The binder covers a mostly helical face of a Helicobacter chemotaxis phosphatase CheX-like domain-containing protein, along with the loops at either end of that face. The surface mixes hydrophobic patches with charged and polar side chains, and the 82-residue minibinder meets it with two helices. All structures and binding outcomes here come from computation, not experiment.

Target sequence: MEILQKALLCAIKDTLNVSMIEDKIPLKRAFVSKIRLDSRTFYIATNKALLLKFALDFLNEENPSNDTLIDISKEMANIAIGKAKVLYEESGIVLKLGIPEFIGNKIINNYNKCIGYKSQNMRCSIYEI

Starting binder: MRRRSEEGAEEAVREAREKLADGRRKAYNRLQEMREYYEHSDDPDALAYFEEFQDLYNERIAYLEEELERAEEELRRARRRQ

Backbone model:
Amino acid sequence: MEILQKALLCAIKDTLNVSMIEDKIPLKRAFVSKIRLDSRTFYIATNKALLLKFALDFLNEENPSNDTLIDISKEMANIAIGKAKVLYEESGIVLKLGIPEFIGNKIINNYNKCIGYKSQNMRCSIYEI
Amino acid sequence: MRRRSEEGAEEAVREAREKLADGRRKAYNRLQEMREYYEHSDDPDALAYFEEFQDLYNERIAYLEEELERAEEELRRARRRQ
């Protein structure tokens, strides 16, 4: 989980110039995208405020549609776990990154591990299934 | 009913140019990262995924190009008012 934490925080800092801190409470209802890294499965949950920040700052889109928010949710999962792939591979292990899949605007109740993060009203969580 | 001074219109053009340059750089870098992630993938859907997000970024670049055109037109109008 430590490498995944570093990867997510670096990804958000690099793409949005936002420094997030750990939030002890996992994000409840959120846009959730699933992505695999080899045999491991991760859910990346991001709230609307974080997706809007990405749309504005990275895509220069002030009023994104719901479909655009879904695309950003998938992109955030790809960016975060892609960074984790790079960090893990620095130790010489080659890992296969899966294709992100949006699985809904929902609450995640069944998981093995979870860490949440926040900056102001922007929230995200990473779950390992 | 808003009129821009020539100085204000010049600032708008500079800002639009900076946004477009930044947007092109971000799209290029992000798409290169995605290519690196999937270039050795056996997943037949990897190409479709790459193309989906290439279209997302290309659409946003086109939007920024249109904003620059509008700012340049407003600057031309402001200069004619002098």
């Amino acid at each position: 989980m430590e490498i995944l934490q570093k990867a997510l925080l670096c990804a958000i800092k690099d793409t949005l110039n936002v420094s997030m801190i750990e939030d002890k409470i996992p994000l409840k209802r959120a846009f959730v995208s699933k992505i695999r890294l080899d045999s491991r499965t991760f859910y990346i949950a991001t709230n609307k405020a974080l997706l809007l920040k990405f749309a504005l700052d990275f895509l220069n889109e002030e009023n994104p549609s719901n479909d655009t928010l879904i695309d950003i949710s998938k992109e955030m999962a790809n960016i975060a776990i892609g960074k984790a792939k790079v960090l893990y591979e620095e130790s010489g292990i080659v890992l296969k990154l899966g294709i992100p899949e949006f699985i809904g605007n929902k609450i995640i109740n069944n998981y093995n591990k979870c860490i949440g993060y926040k900056s102001q009203n922007m929230r995200c969580s990473i779950y390992e299934i | 009913m808003r009129r821009r001074s020539e100085e204000g219109a010049e600032e708008a053009v500079r800002e639009a140019r900076e946004k477009l340059a930044d947007g092109r750089r971000k799209a290029y870098n992000r798409l290169q990262e995605m290519r690196e992630y999937y270039e050795h993938s056996d997943d037949p859907d990897a190409l479709a995924y790459f193309e989906e997000f290439q279209d997302l970024y290309n659409e946003r670049i086109a939007y920024l190009e249109e904003e620059l055109e509008r700012a340049e037109e407003e600057l031309r109008r402001a200069r004619r008012r002098q």

Each candidate is made from, and compared with, the working design, meaning the best so far. Replacements are always in the binder.

Candidate 1 is p.Arg30Lys, in helix 1. Arg30 forms a salt bridge with target Glu75, hydrogen-bonds to Asn78 and rests against Ile79. The predicted consequence for complex formation is a large loss, with no reliable placement of the binder. Lysine keeps the charge, so arginine's reach and multiple hydrogen-bond donors probably matter.

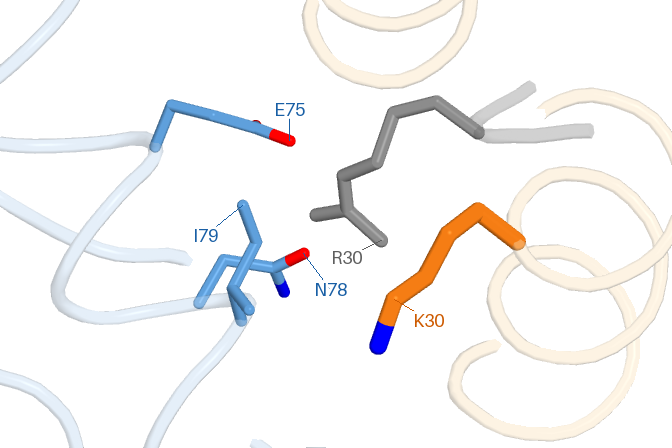
Close-up of p.Arg30Lys with target Glu75, Asn78 and Ile79, showing the old side chain in gray, the new in orange and target residues in blue. Dashes in these pictures mark polar contacts in a single prediction; only those that persist from model to model count as bonds in the text.

Candidate 2 is p.Lys26Val/p.Tyr38Trp/p.Tyr63His. Lys26 touches target Phe58 and hydrogen-bonds to the Asp57 backbone. Tyr38 lies against target Leu97 and Ile99, hydrogen-bonding to Asn78 and the Gly98 backbone, while Tyr63 has no steady partner. Upon these replacements, the complex is predicted to form far less readily. Its arrangement is uncertain, and no single change can be blamed.

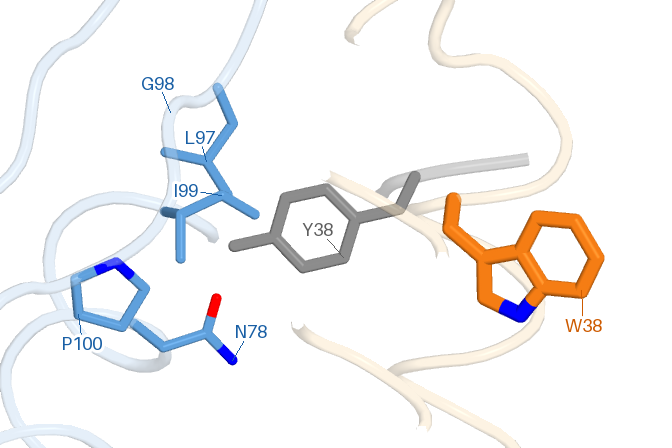
The p.Tyr38Trp site with target Asn78 and Leu97 to Pro100.

Candidate 3, p.Tyr38His, alters only that helix 1 tyrosine between target Asn78 and the Leu97 loop. Think of it as a downgrade to predicted binding. No dependable binding mode emerges; the smaller ring may be unable to span both hydrogen-bond partners.

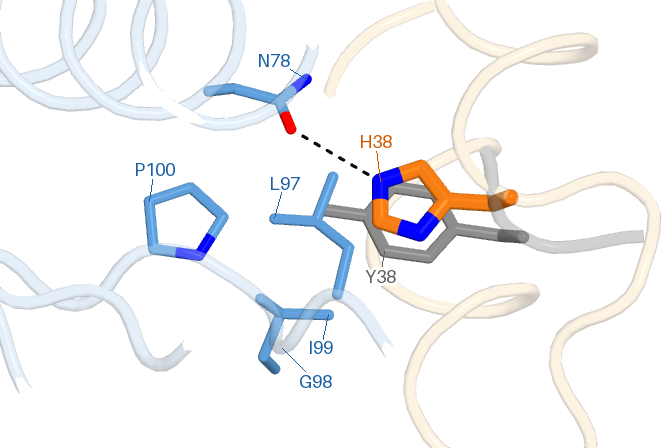
The p.Tyr38His site with target Asn78 and Leu97 to Pro100.

Candidate 4 is p.Tyr49Asn, in helix 2, where the ring touches target Asn78, Ile99 and Pro100. For predicted complex formation, it makes little difference. Asn49 keeps only Ile99, and binder Arg30 loses its hydrogen bond to target Asn78, while binder Leu56 and Tyr57 add packing. The ring appears dispensable, but the working design stays.

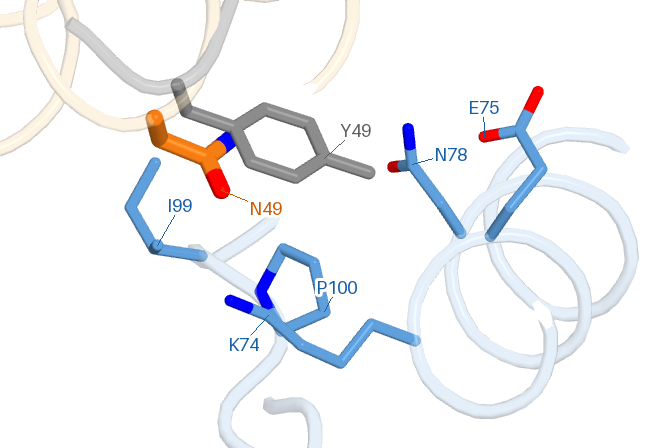
The p.Tyr49Asn site with target Lys74, Glu75, Asn78, Ile99 and Pro100.

Candidate 5, p.Tyr63Lys, changes a helix 2 residue with no steady target contact. Upon this replacement, the complex is predicted to form more readily. Lys63 only grazes target Glu61, so contacts explain little, though a positive charge near that acid plausibly helps. This becomes the working design.

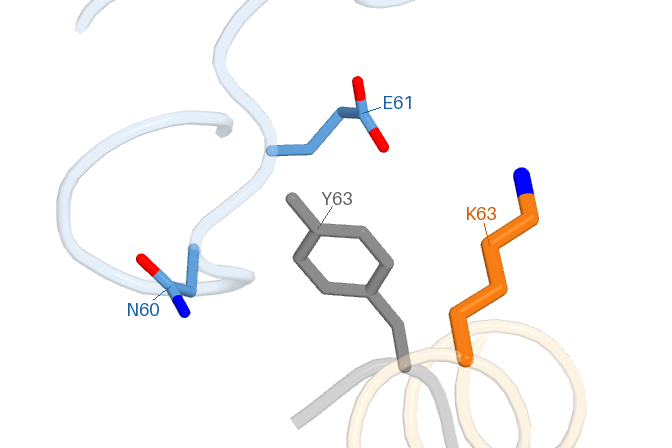
The p.Tyr63Lys site with target Asn60 and Glu61.

Candidate 6 is p.Lys19Pro/p.Met34Tyr/p.Lys63Arg. Lys19 rests against target Asn60, while Met34 and Lys63 brush target Asn78 and Glu61 respectively. Think of the set as an upgrade to predicted binding. Arg63 forms a salt bridge with target Glu61 and a hydrogen bond to the Asn60 backbone, whereas Pro19 and Tyr34 make only faint contact. Elsewhere, binder Glu33 pairs with target Lys83, and binder Asp45 reaches target Ile99. Arginine is a plausible contributor, but its share is not isolated. All three replacements are carried forward.

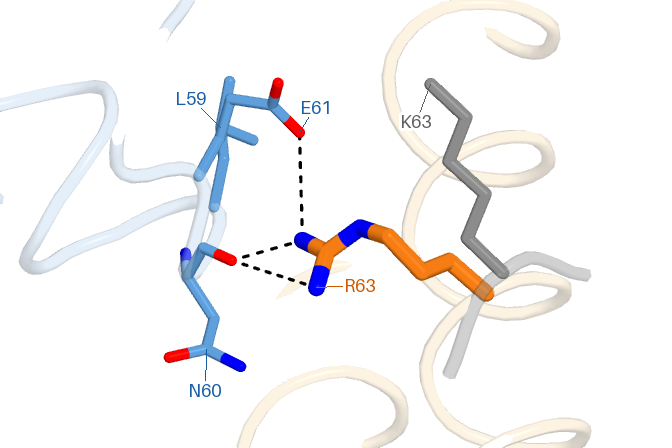
The p.Lys63Arg site with target Leu59, Asn60 and Glu61.

Candidate 7 is p.Glu33Gly/p.Glu36Asp/p.Tyr38Gln. Glu33 pairs with target Lys83, Glu36 skims Lys85 and Val86, and Tyr38 links Asn78 to the Leu97 loop. The predicted effect on complex formation is a large loss, and the binder finds no convincing position. Removing the ring may contribute, as may putting glycine in a helix.

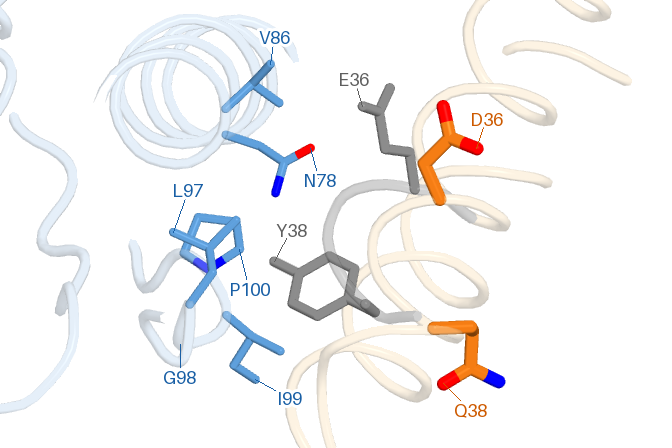
The p.Tyr38Gln and p.Glu36Asp sites, laid onto the working design's pose, with target Asn78, Val86 and Leu97 to Pro100.

Candidate 8 is p.Lys26Phe/p.Tyr38Met/p.Arg60Met. Lys26 meets target Asp57 and Phe58, and Tyr38 meets Asn78 and the Leu97 loop. Binder Arg60 lies against target Leu59, pairs with Glu61 and hydrogen-bonds to Thr68. With these changes, the complex is expected to form far less readily. Its geometry is unresolved, perhaps because all three positions give up polar bonding groups.

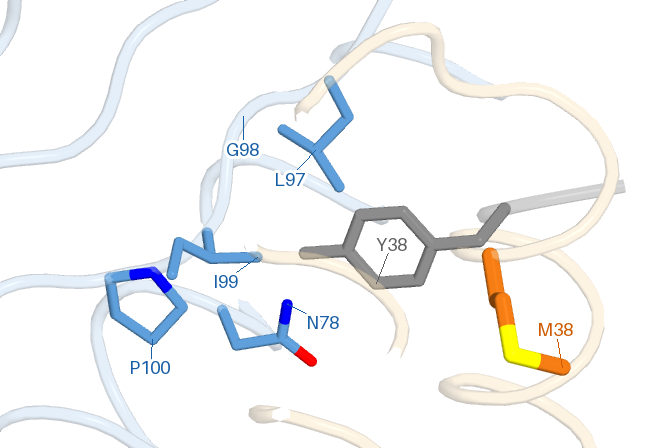
The p.Tyr38Met site, laid onto the working design's pose, with target Asn78 and Leu97 to Pro100.

Candidate 9 is p.Tyr57Met/p.Arg60Tyr/p.Ala62Val. Tyr57 covers target Phe58 and Leu59 and hydrogen-bonds to Glu75, Arg60 engages Leu59, Glu61 and Thr68, and Ala62 has no steady partner. This is a steep downgrade to predicted binding, with no trustworthy pose. Two neighboring contact residues change together, so their effects cannot be separated.

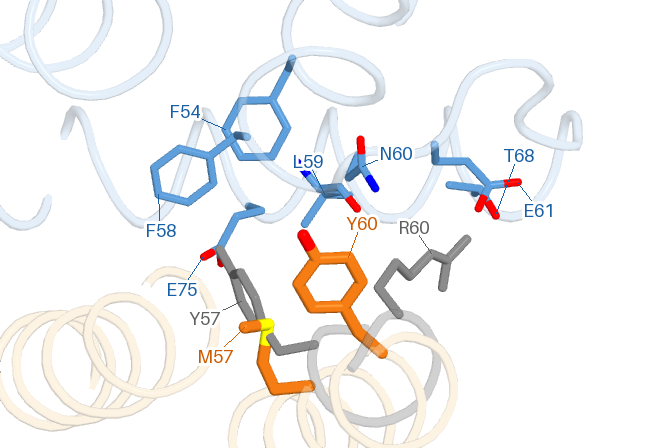
The p.Tyr57Met and p.Arg60Tyr sites, laid onto the working design's pose, with target Phe54, Phe58 to Glu61, Thr68 and Glu75.

Candidate 10 is p.Pro19Asp/p.Asp45Asn/p.Glu52Met. Pro19 grazes target Asn60, Asp45 touches Ile99, and Glu52 forms a salt bridge with Lys74. The computed consequence for complex formation is a large loss. The binder cannot be placed reliably; removing the charge opposite target Lys74 is one possible cause.

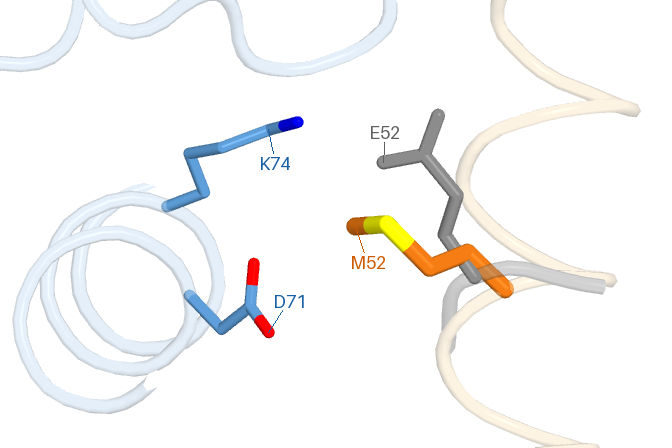
The p.Glu52Met site, laid onto the working design's pose, with target Asp71 and Lys74.

Candidate 11, p.Tyr38Asn, changes the residue that hydrogen-bonds to target Asn78 and Gly98 and covers Leu97 and Ile99. Upon this replacement, the complex is predicted to form less readily. Asn38 just reaches Leu97, and a new salt bridge between binder Asp43 and target Lys96 does not compensate. As with histidine, a shorter polar side chain seems unable to do tyrosine's work.

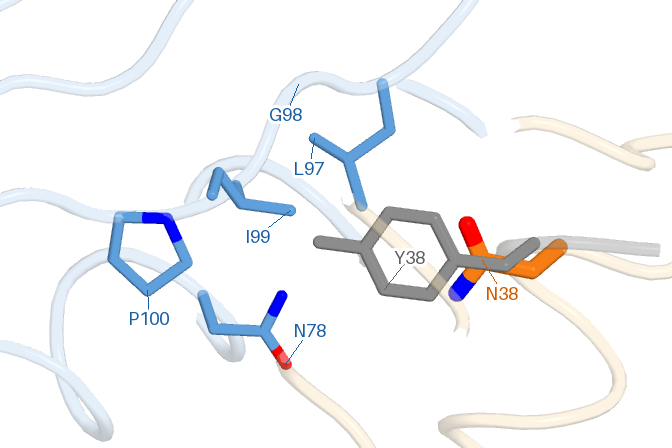
The p.Tyr38Asn site with target Asn78 and Leu97 to Pro100.

Candidate 12 is p.Leu56Trp, at a helix 2 residue touching target Leu59 and Glu75. Think of it as neutral for predicted binding. Trp56 lies against target Leu59, Asp71 and Ile72 and hydrogen-bonds to Asp71, but binder Glu52 loses its salt bridge to target Lys74. Gains and losses may cancel, and leucine stays.

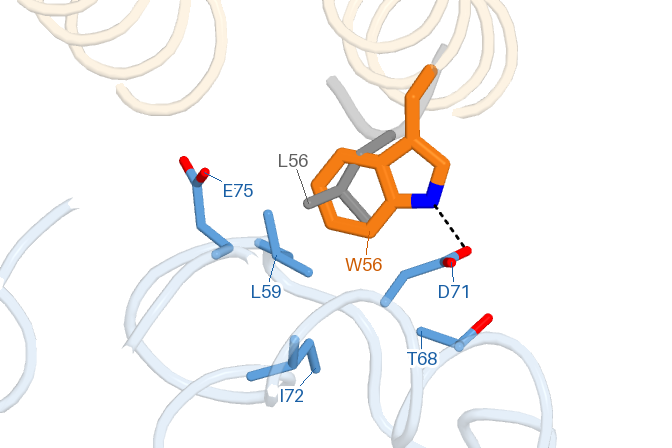
The p.Leu56Trp site with target Leu59, Thr68, Asp71, Ile72 and Glu75.

Candidate 13 is p.Pro19Met/p.Asp45Thr/p.Arg60Lys. Pro19 skims target Asn60, Asp45 meets Ile99, and Arg60 spans Leu59, Glu61 and Thr68. Predicted complex formation suffers a large loss, with no settled binding mode. Lysine may not reproduce arginine's bonds, though the other changes could also be responsible.

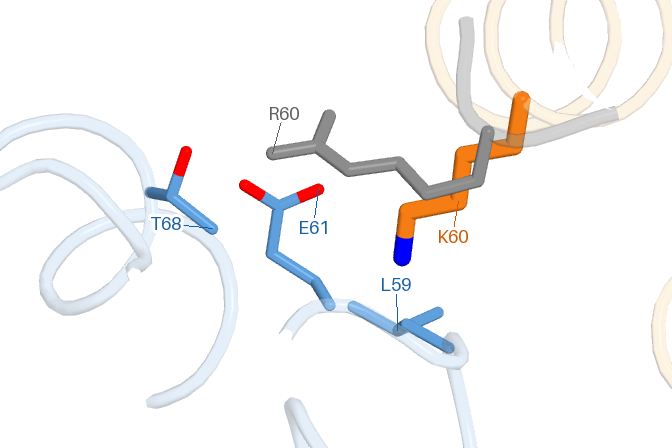
The p.Arg60Lys site, laid onto the working design's pose, with target Leu59, Glu61 and Thr68.

Candidate 14 is p.Pro19Arg/p.Glu36Gly/p.Glu52Asn. Pro19 lightly touches target Asn60, Glu36 brushes Lys85 and Val86, and Glu52 pairs with Lys74. After these replacements, the modelled complex forms far less readily. Arg19 stays marginal, Gly36 loses contact, and Asn52 only grazes target Asp71 and Lys74. The missing salt bridge and a glycine-loosened helix are both possible causes.

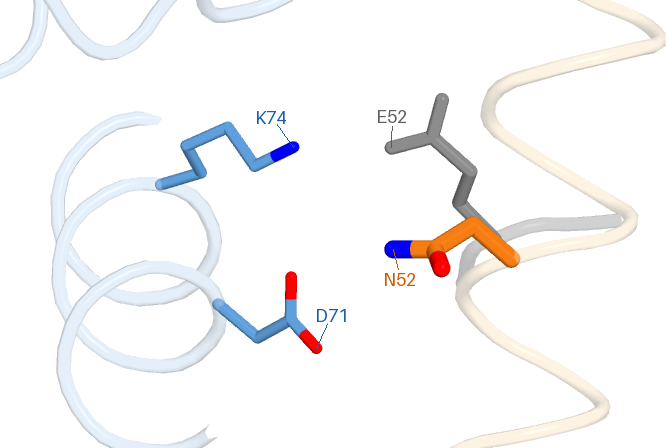
The p.Glu52Asn site with target Asp71 and Lys74.

Candidate 15 is p.Tyr57Met alone, replacing the ring that contacts target Phe58, Leu59 and Glu75. It amounts to a downgrade to predicted binding. Met57 keeps only Phe58, and binder Lys26 loses its hydrogen bond to target Asp57. Tyrosine likely suits this spot because its ring covers hydrophobic surface while its hydroxyl bonds to Glu75.

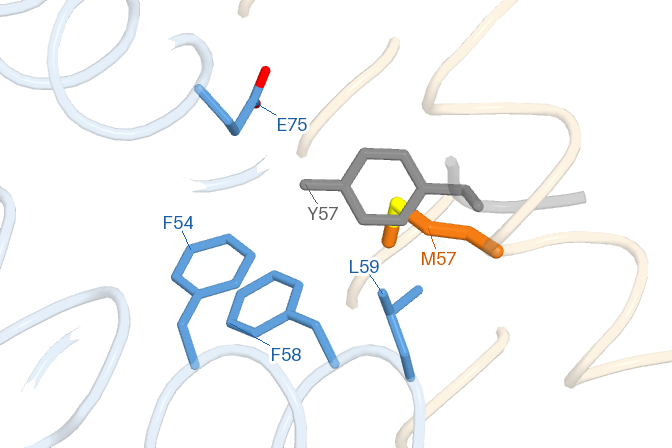
The p.Tyr57Met site with target Phe54, Phe58, Leu59 and Glu75.

Candidate 16, p.Leu56Lys, changes the leucine beside target Leu59 and Glu75. The predicted consequence for complex formation is a large loss. Lys56 gains a salt bridge with target Asp71 but leaves Leu59. The link from binder Glu52 to target Lys74 also breaks, yet tryptophan broke it without a net penalty, so lost hydrophobic cover is the likelier reason.

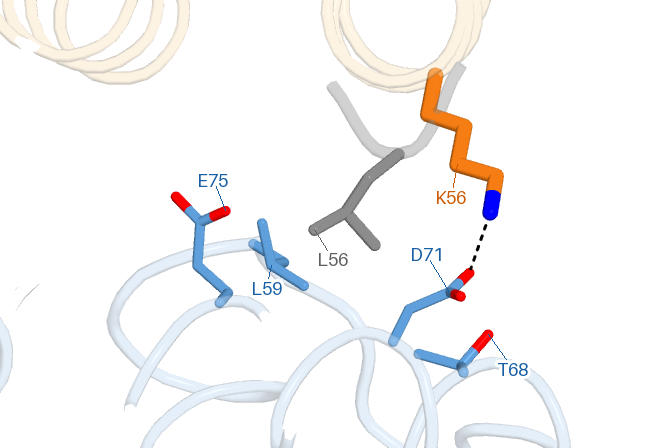
The p.Leu56Lys site with target Leu59, Thr68, Asp71 and Glu75.

Candidate 17 is p.Phe53Gln/p.Arg60Lys/p.Arg63Val. Phe53 lies against target Glu75, and both arginines pair with target Glu61. Upon these changes, the complex is expected to form far less readily, and its arrangement is unclear. Disturbing both salt bridges and removing a ring could each contribute.

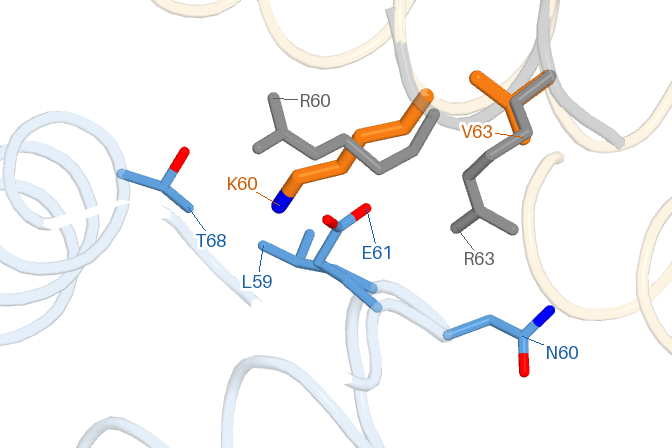
The p.Arg60Lys and p.Arg63Val sites, laid onto the working design's pose, with target Leu59 to Glu61 and Thr68.

Candidate 18, p.Glu36Ala, shortens a helix 1 residue that skims target Lys85 and Val86. Think of it as neutral for predicted binding. Ala36 still brushes Lys85, while binder Glu33 loses its salt bridge to target Lys83. Neither glutamate's contacts appear essential, and the working design is unchanged.

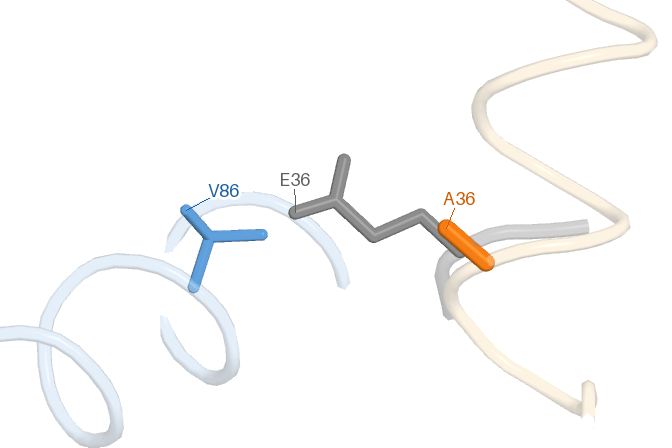
The p.Glu36Ala site with target Val86.

Candidate 19 is p.Arg60Phe, at the helix 2 residue engaging target Leu59, Glu61 and Thr68. The result for predicted complex formation is a loss. Phe60 rests against target Leu59 and Asn60 but offers neither the salt bridge nor the hydrogen bond, suggesting that packing alone is insufficient here.

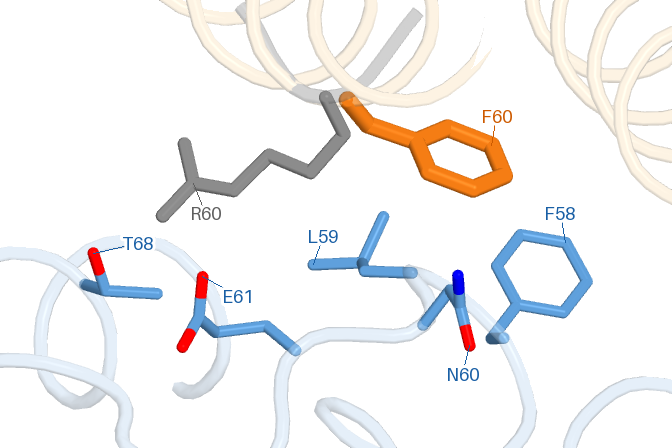
The p.Arg60Phe site with target Phe58 to Glu61 and Thr68.

The best design overall is candidate 6, which differs from the start by p.Lys19Pro/p.Met34Tyr/p.Tyr63Arg. It is predicted to bind far better than the starting binder, and its interface is modelled with confidence.

Final binder: MRRRSEEGAEEAVREAREPLADGRRKAYNRLQEYREYYEHSDDPDALAYFEEFQDLYNERIARLEEELERAEEELRRARRRQ

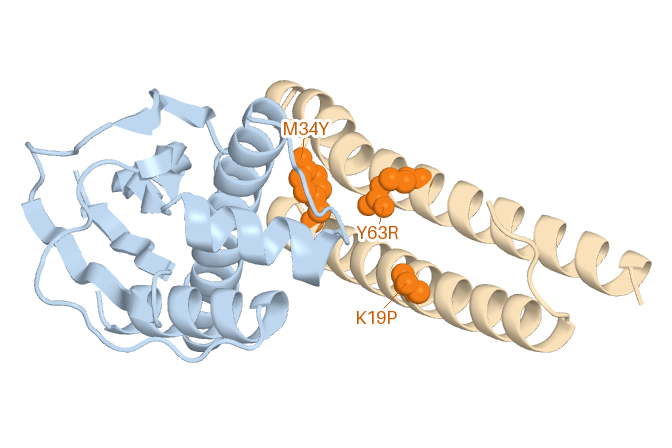
The whole final complex, with the target pale blue, the binder pale orange and side chains that differ from the start as orange spheres.

Against this target, the predictions favor side chains that both pack and make polar bonds. On binder helix 1, that means arginine at 30 for target Glu75 and Asn78, and tyrosine at 38 between target Asn78 and the Leu97 loop. On helix 2, they favor tyrosine at 57 over target Phe58, Leu59 and Glu75, a hydrophobic residue at 56 against Leu59, and arginine at 60 with a second positive charge at 63, both facing target Glu61.

Binder Lys26, Glu52 and Phe53 also make contacts, but they change only alongside other residues, so the case for keeping them is weaker. Binder positions 36 and 49 each tolerate a smaller side chain. The predictions argue against swapping Arg30 for lysine, shrinking Tyr38 or Tyr57, removing the charge at 60, and trading hydrophobic cover at 56 for a salt bridge.